Side-chain edits in an antibody Fv modelled against an HP domain-containing protein

A tryptophan on one of the target's helices is the most distinctive residue of this site, with side chains from both antibody chains gathered around its ring. The target is an HP domain-containing protein from Amniota, possibly a single domain of it, and the binder is an antibody Fv. All structures and effects described here come from computation, and none is measured.

Target sequence: DTEVSNQITLVEDVLAKLCKTIYLLADLLARPLPEGVDPLKLEIYLTDEDFEFALDMTRKEYNALPSWKQVNLKKTGGLF

Starting heavy and light chains: VH: EVQLVESGGGLVQPGGSLRLSCAASGFTLSDYGMHWVRQAPGKGLEWVAYINTSDGETDYADSVKGRFTISADTSKNTAYLQMNSLRAEDTAVYYCSRGIEEGGPSPGFAYWGQGTLVTVSS VL: DIQMTQSPSSLSASVGDRVTITCRASQARKLTVAWYQQKPGKAPKLLIYATSNLHSGVPSRFSGSGSGTDFTLTISSLQPEDFATYYCQSFHRDITFGQGTKVEIK

Predicted structure:
Amino acid sequence: DTEVSNQITLVEDVLAKLCKTIYLLADLLARPLPEGVDPLKLEIYLTDEDFEFALDMTRKEYNALPSWKQVNLKKTGGLF
Amino acid sequence: EVQLVESGGGLVQPGGSLRLSCAASGFTLSDYGMHWVRQAPGKGLEWVAYINTSDGETDYADSVKGRFTISADTSKNTAYLQMNSLRAEDTAVYYCSRGIEEGGPSPGFAYWGQGTLVTVSS
Amino acid sequence: DIQMTQSPSSLSASVGDRVTITCRASQARKLTVAWYQQKPGKAPKLLIYATSNLHSGVPSRFSGSGSGTDFTLTISSLQPEDFATYYCQSFHRDITFGQGTKVEIK
């Protein structure tokens, strides 16, 4: 079934690109950073689980903080 | 040489107001975030307020929110703390402080003034 | 949020002694600490930031370490000018100071 297989492959390609915008925490803590990441916004590339591990709060809690606290938390977590 | 000089402290009754000043020299205020930290007599240190002097972002400890206002006048290289509705528990030496790094927040308070005493008493 | 508890509250030591002060966070978090020295009538002076970085102009006998909940300030060989009160400070969501440790001459 070539037509269905091609559609599955295209979905897998899109998901792979979306997965490439998600990086392992270890890769974002290491230098050099992965190609194409914005070094000022490393937290956007994390799963919610890795985000909470790295920053000690949920993404929702973090987004509610003033920007100066967000920067300090990222510095402490190695994401800056 | 980086210097911070606080002024404006004094004796005030509960419910009163005071405005503290923090005159900075040896650096450009707009390059750094500025903080106020207080220390009640015989007690430890308590963070009070923050301002990002370049974009005007402010933040406050819950104990002073709604009563205190931090501001800065970069043309005078001076930060301010307007304190309204003062309470006995606001009695403290008030320090202004600058972080280590340019561009806002910092993981430590590198420079401090000598402090100005605020006494709130009937 | 996080409370920082210092121990001991005070200690007596002689010039030349190795002194260790601890600061314990109430919860395990990804945090760093700063350490300050304060003498009577003076503002605090930054010694260590980001747990282990020596601030400019601070003598190398001061060092900091730790992670998780336990952080230490060590003075490898106490000098006469080191008798003071020491504070730790952490930042997670809020800025929190320890209650202080007074280092006195024996």

Numbering runs sequentially along each chain and follows no antibody scheme. Binder residues carry the prefix H: (heavy) or L: (light), and target residues carry none. Each mutant is made from, and compared with, the best design so far, called the template.

In the starting model, the tryptophan, W68, is surrounded by H:H35, H:W47, H:Y50, H:D59, H:P105 and L:I95. The target's K69 forms salt bridges with H:D59 and L:D94, and K75 forms one with H:E101. The light chain also covers the stretch from F53 to D56.

The first mutant changes P to I at position H:107, in CDR-H3. Once this edit is adopted, the binder is predicted to hold the target more tightly. Neither side chain makes a steady contact with the target, so the contacts do not explain the gain. Replacing proline frees the backbone, which may let the loop settle differently. This mutant becomes the template.

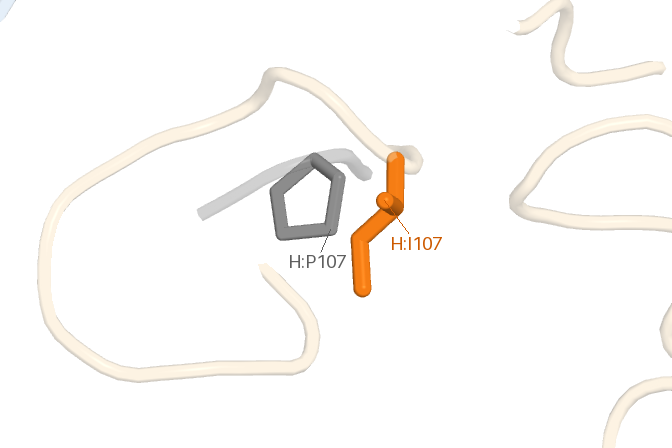
P to I at H:107, with no target residue near enough to draw; in all close-ups the old side chain is gray, the new one orange and any target residues blue. Here and below, any dashes link polar atoms that lie close in one sampled model; the text follows the consensus of the predictions, so the two can differ.

The next edit is Y to E at position H:50, in CDR-H2. The mutant looks like a step backward in predicted binding. Tyrosine lies against W68, whereas the glutamate mutant cannot be placed on the target with confidence. A flexible, charged side chain is probably a poor substitute for an aromatic wall beside an indole ring. The template keeps its tyrosine.

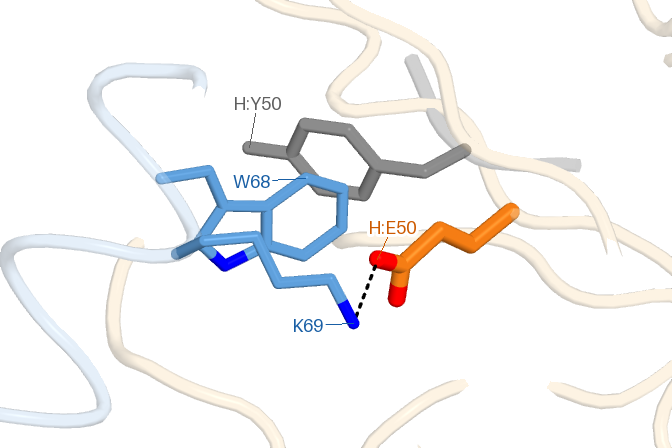
Y to E at H:50, shown with target residues W68 and K69.

One mutant pairs S to N at position H:106 with H to P at position L:92. Together, these changes decrease the binder's predicted affinity. In the template, H:S106 hydrogen bonds to N72, while L:H92, in CDR-L3, hydrogen bonds to the backbone of D56 and rests against D56 and L73. The mutant has no reliable docked structure. Proline cannot donate a hydrogen bond and may distort the loop, but either edit could be responsible. Neither is kept.

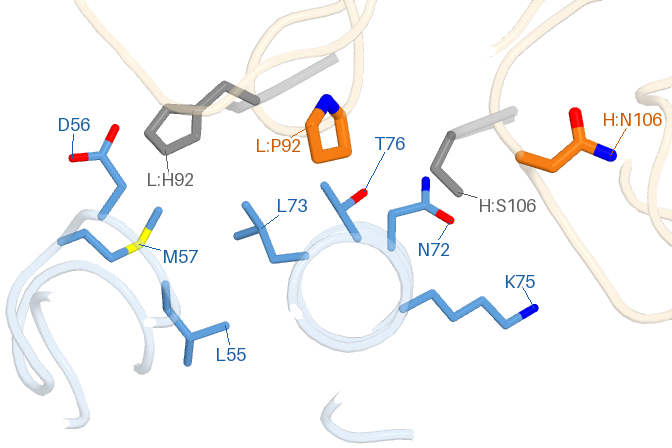
H to P at L:92 and S to N at H:106, among target residues L55, D56, M57, N72, L73, K75 and T76.

With G to I at position H:104 and F to M at position H:109, the binder is expected to bind more tightly. The glycine only grazes N72, but isoleucine reaches V71, K75 and F80, whose nonpolar surfaces suit a branched hydrocarbon side chain. Position H:109 has no steady contact in either form. Nearby, the backbone of H:P105 gains a hydrogen bond to N72, and H:I107 now leans on W68 and N72. The added packing is a plausible cause, although the two edits are not tested apart. Both enter the template.

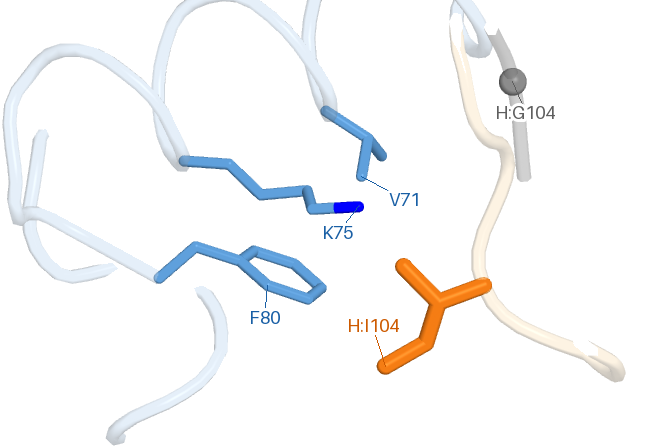
G to I at H:104 beside target residues V71, K75 and F80, with the old binder laid onto the new pose.

The mutant carrying G to D at position H:108 and T to S at position L:32 looks like an improvement in the model. Position H:108 stays out of steady contact, and serine at L:32, in CDR-L1, brushes T76 as lightly as threonine does. The contacts offer no reason for the result. Both edits are carried forward.

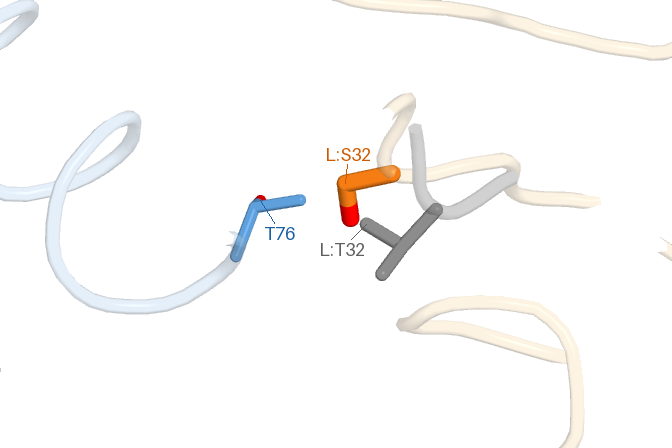
T to S at L:32, next to target residue T76.

Changing P to V at position H:105 and I to Y at position H:107 sharply decreases predicted affinity. Valine preserves what proline provides, namely contact with W68 and a backbone hydrogen bond to N72. Tyrosine still meets N72 but loses the contact that isoleucine makes with W68. The larger ring may fit this space badly, or the loop may miss the rigidity of proline. The template is unchanged.

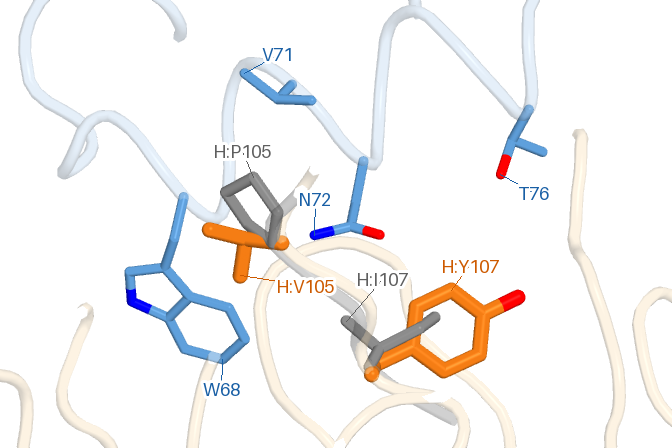
P to V at H:105 and I to Y at H:107, with target residues W68, V71, N72 and T76.

Once F to L at position L:91 and D to T at position L:94 are introduced, the modelled binding is looser. Phenylalanine spans K69, N72 and L73, while the smaller leucine no longer reaches N72. Threonine, being uncharged, gives up the aspartate's salt bridge and only skims K69. A new contact between H:D59 and P66 apparently fails to compensate for these losses, and both edits are dropped.

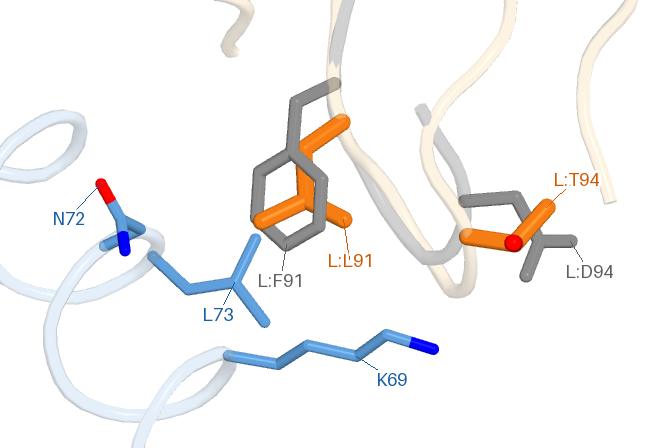
F to L at L:91 and D to T at L:94, facing target residues K69, N72 and L73.

The mutant with S to F at position H:106 appears, by prediction, to be a setback. In the current template the serine lies at the margin of W68 and N72, whereas phenylalanine rests against K75. An added contact is thus no guarantee of a gain. The ring might crowd the loop or disturb the surroundings of the lysine, though the contacts do not show this. Serine stays.

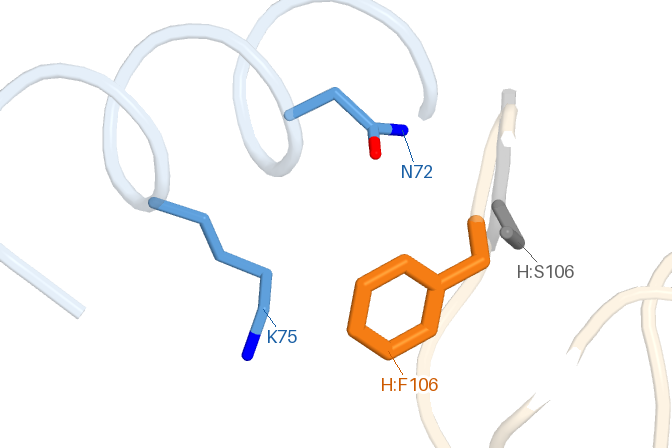
S to F at H:106, near target residues N72 and K75.

Within CDR-L3, F to T at position L:91 and R to Y at position L:93 greatly reduce the computed affinity. Threonine only grazes N72 and T76, abandoning the phenylalanine's hold on K69 and L73. Tyrosine keeps the backbone hydrogen bond to K69 and lies along M57, L65, K69 and L73, but forfeits the salt bridge that arginine makes with E61 in this template. In addition, L:H92 loses its hold on D56, and L:D94 loses its salt bridge to K69. The new nonpolar packing seems to come at the cost of the loop's polar network. Neither edit is retained.

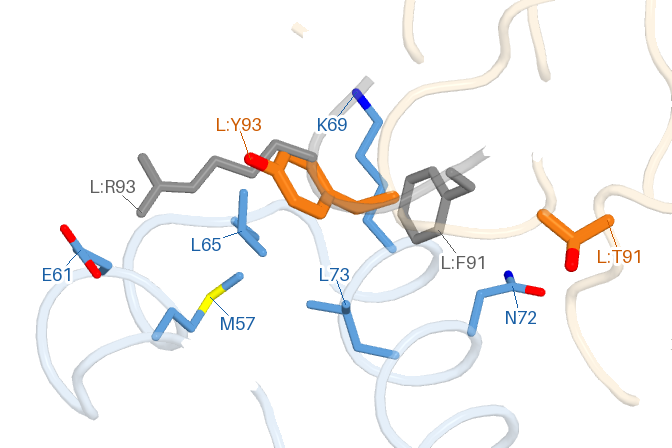
R to Y at L:93 and F to T at L:91, among target residues M57, E61, L65, K69, N72 and L73.

With D to Y at position H:59 and R to Y at position L:93, the binder is predicted to bind far more loosely. H:D59, in CDR-H2, touches W68, hydrogen bonds to it and pairs with K69, while L:R93 pairs with E61. Tyrosine can form neither salt bridge, and the mutant yields no trustworthy pose. Both mutants containing L:Y93 fare badly, but each has a second edit, so its own effect is unresolved. The template stands.

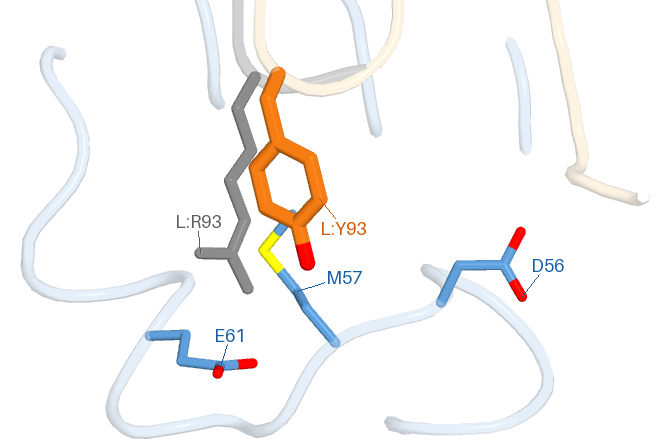
R to Y at L:93, with target residues D56, M57 and E61.

A mutant combining I to L at position H:100, in CDR-H3, with T to V at position L:51, in CDR-L2, looks like a step forward in predicted binding. Neither position touches the target steadily, before or after. Elsewhere, however, the backbone of H:I107 gains a hydrogen bond to N72, and L:R93 comes to rest on M57. These conservative edits may act indirectly, by adjusting how the loops sit. Both join the template.

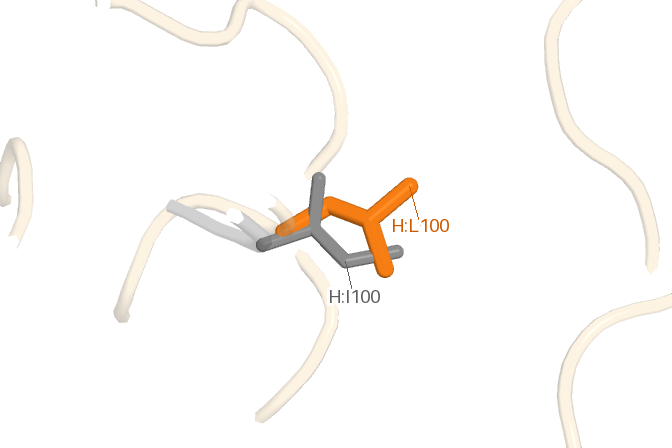
I to L at H:100, with no target residue within drawing range.

The changes D to L at position H:59 and P to F at position H:105 cause a steep fall in predicted affinity. Both original residues border W68, with the aspartate also bonding to W68 and K69, and the proline backbone to N72. No dependable complex is obtained for the mutant. Leucine resembles aspartate in shape but lacks its polar chemistry, and phenylalanine may be too bulky for the proline's place. Both edits are discarded.

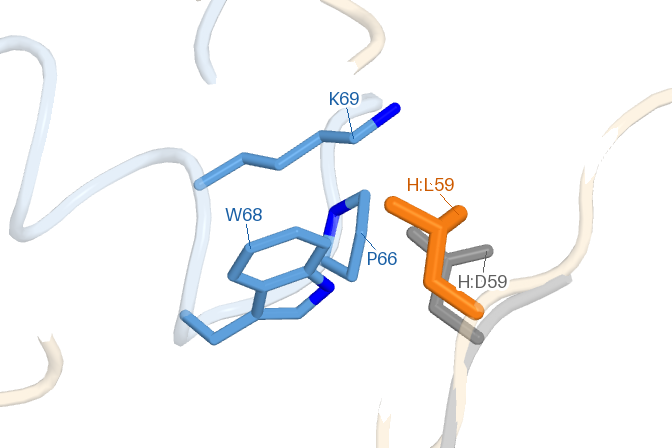
D to L at H:59 with target residues P66, W68 and K69, the mutant being laid onto the earlier design's pose.

After G to S at position H:33, in CDR-H1, and S to G at position H:54, in CDR-H2, the binder is expected to bind much as before. Neither position has a steady target contact in either form. The salt bridge from H:D59 to K69 and the backbone bond from H:I107 to N72 both disappear, which suggests that not every modelled bond is essential. The edits are not adopted.

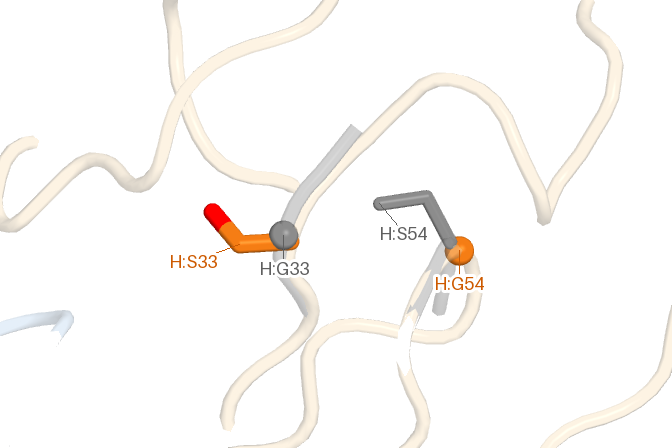
G to S at H:33 and S to G at H:54, with no target residue close enough to show.

The mutant with T to P at position H:53 and G to N at position H:103 looks about even with the template in predicted binding. Old and new residues alike make no lasting contact with the target, which may explain why the edits are tolerated. Neither is carried forward.

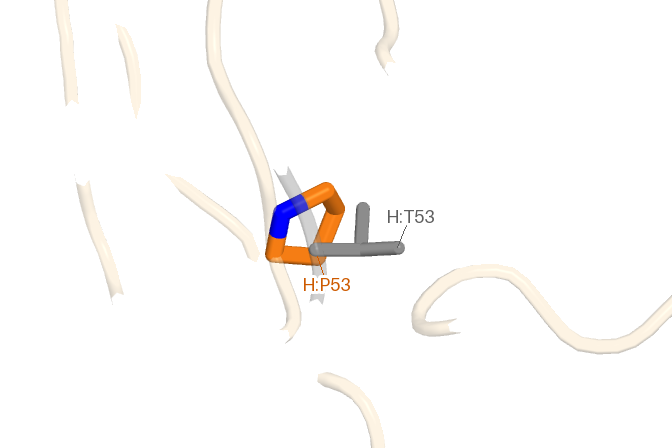
T to P at H:53, with no target residue near enough to appear.

Replacing E with I at position H:57 and H with V at position L:92 strongly decreases the modelled affinity. The glutamate, in CDR-H2, lies against S67 and W68 and hydrogen bonds to their backbone. The histidine bonds to the backbone of D56 and covers D56, M57 and L73. The nonpolar replacements cannot make these bonds, and isoleucine merely skirts S67 and W68, as valine does M57 and L73. H:I107 also loses its contact with W68 and its backbone bond to N72. Removing polar anchors from both chains probably loosens the whole fit. The template keeps both original residues.

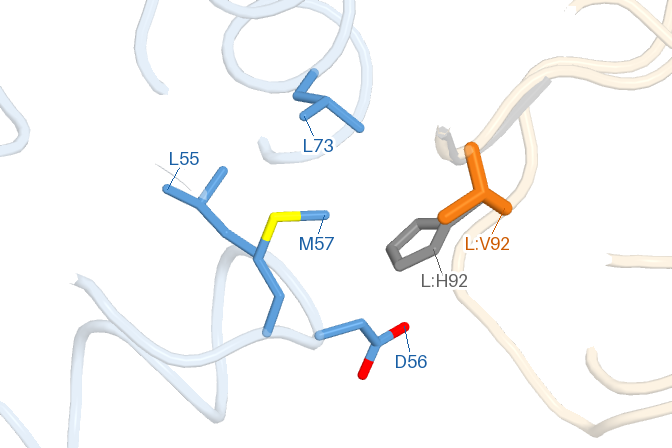
H to V at L:92, beside target residues L55, D56, M57 and L73.

With S to G at position H:54 and G to N at position H:103, predicted binding stays about the same. Both positions remain without steady contacts, and L:R93 picks up a contact with E61 to no evident benefit. The template is retained.

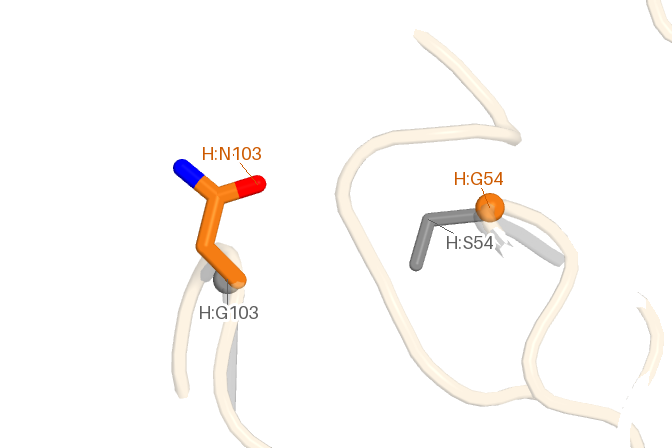
S to G at H:54 and G to N at H:103, with no target residue close enough to draw.

On its own, S to G at position H:54 leaves the predicted affinity essentially unaltered. Neither residue engages the target, and the serine side chain appears dispensable, in agreement with the paired mutants. The edit is not kept.

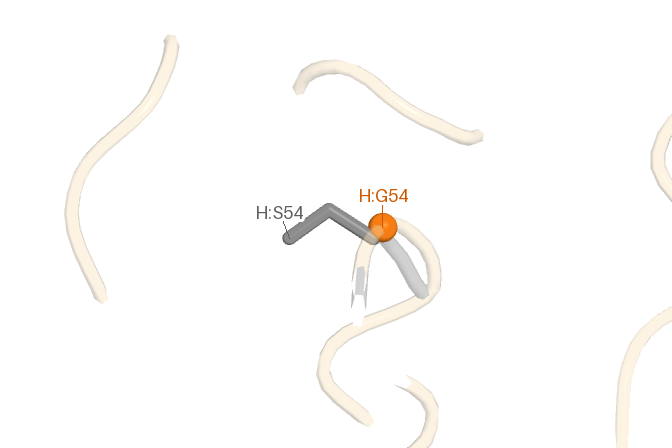
S to G at H:54, with no target residue in range.

The best design overall is the template established by the edits at H:100 and L:51. It carries H:L100, H:I104, H:I107, H:D108, H:M109, L:S32 and L:V51. It is predicted to bind far better than the starting design, and its interface is modelled with confidence.

Final heavy and light chains: VH: EVQLVESGGGLVQPGGSLRLSCAASGFTLSDYGMHWVRQAPGKGLEWVAYINTSDGETDYADSVKGRFTISADTSKNTAYLQMNSLRAEDTAVYYCSRGLEEGIPSIDMAYWGQGTLVTVSS VL: DIQMTQSPSSLSASVGDRVTITCRASQARKLSVAWYQQKPGKAPKLLIYAVSNLHSGVPSRFSGSGSGTDFTLTISSLQPEDFATYYCQSFHRDITFGQGTKVEIK

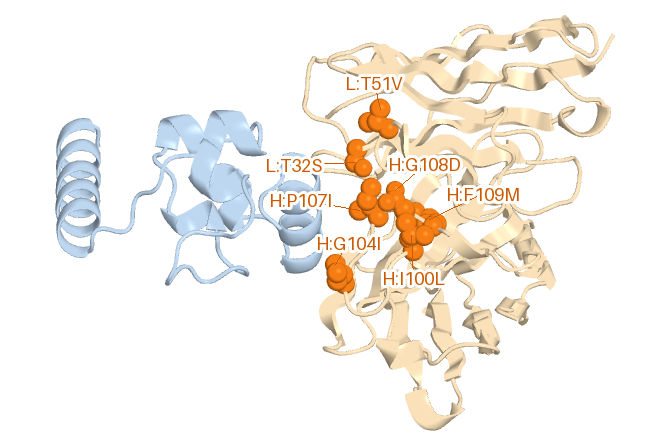
The whole final complex, with the target pale blue, the binder pale orange and side chains that differ from the start as orange spheres.

The predictions favor a binder that encloses W68 with aromatic and compact nonpolar side chains: H:H35, H:W47, H:Y50, H:P105, H:I107 and L:I95. Around this core they favor acidic residues at H:57 for the backbone of S67 and W68, at H:59 for W68 and K69, and at L:94 for K69. The salt bridge from H:E101 to K75 is present in both the starting and final models but is untested. In CDR-L3, the preferred residues are a large aromatic at L:91 across K69, N72 and L73, histidine at L:92 for the D56 backbone, and arginine at L:93 near M57 and E61. In CDR-H3, they are a branched nonpolar residue at H:104 against F80 and a small one at H:106, in a loop whose backbone bonds to N72. Positions without direct contacts can also matter, particularly in this loop.

The predictions disfavor glutamate at H:50 and phenylalanine at H:106, each tested alone. On the less specific evidence of paired edits, they also disfavor aromatic rings at H:105 or H:107, smaller side chains at L:91, and the exchange of polar anchors for side chains that cannot reproduce their hydrogen bonds or salt bridges.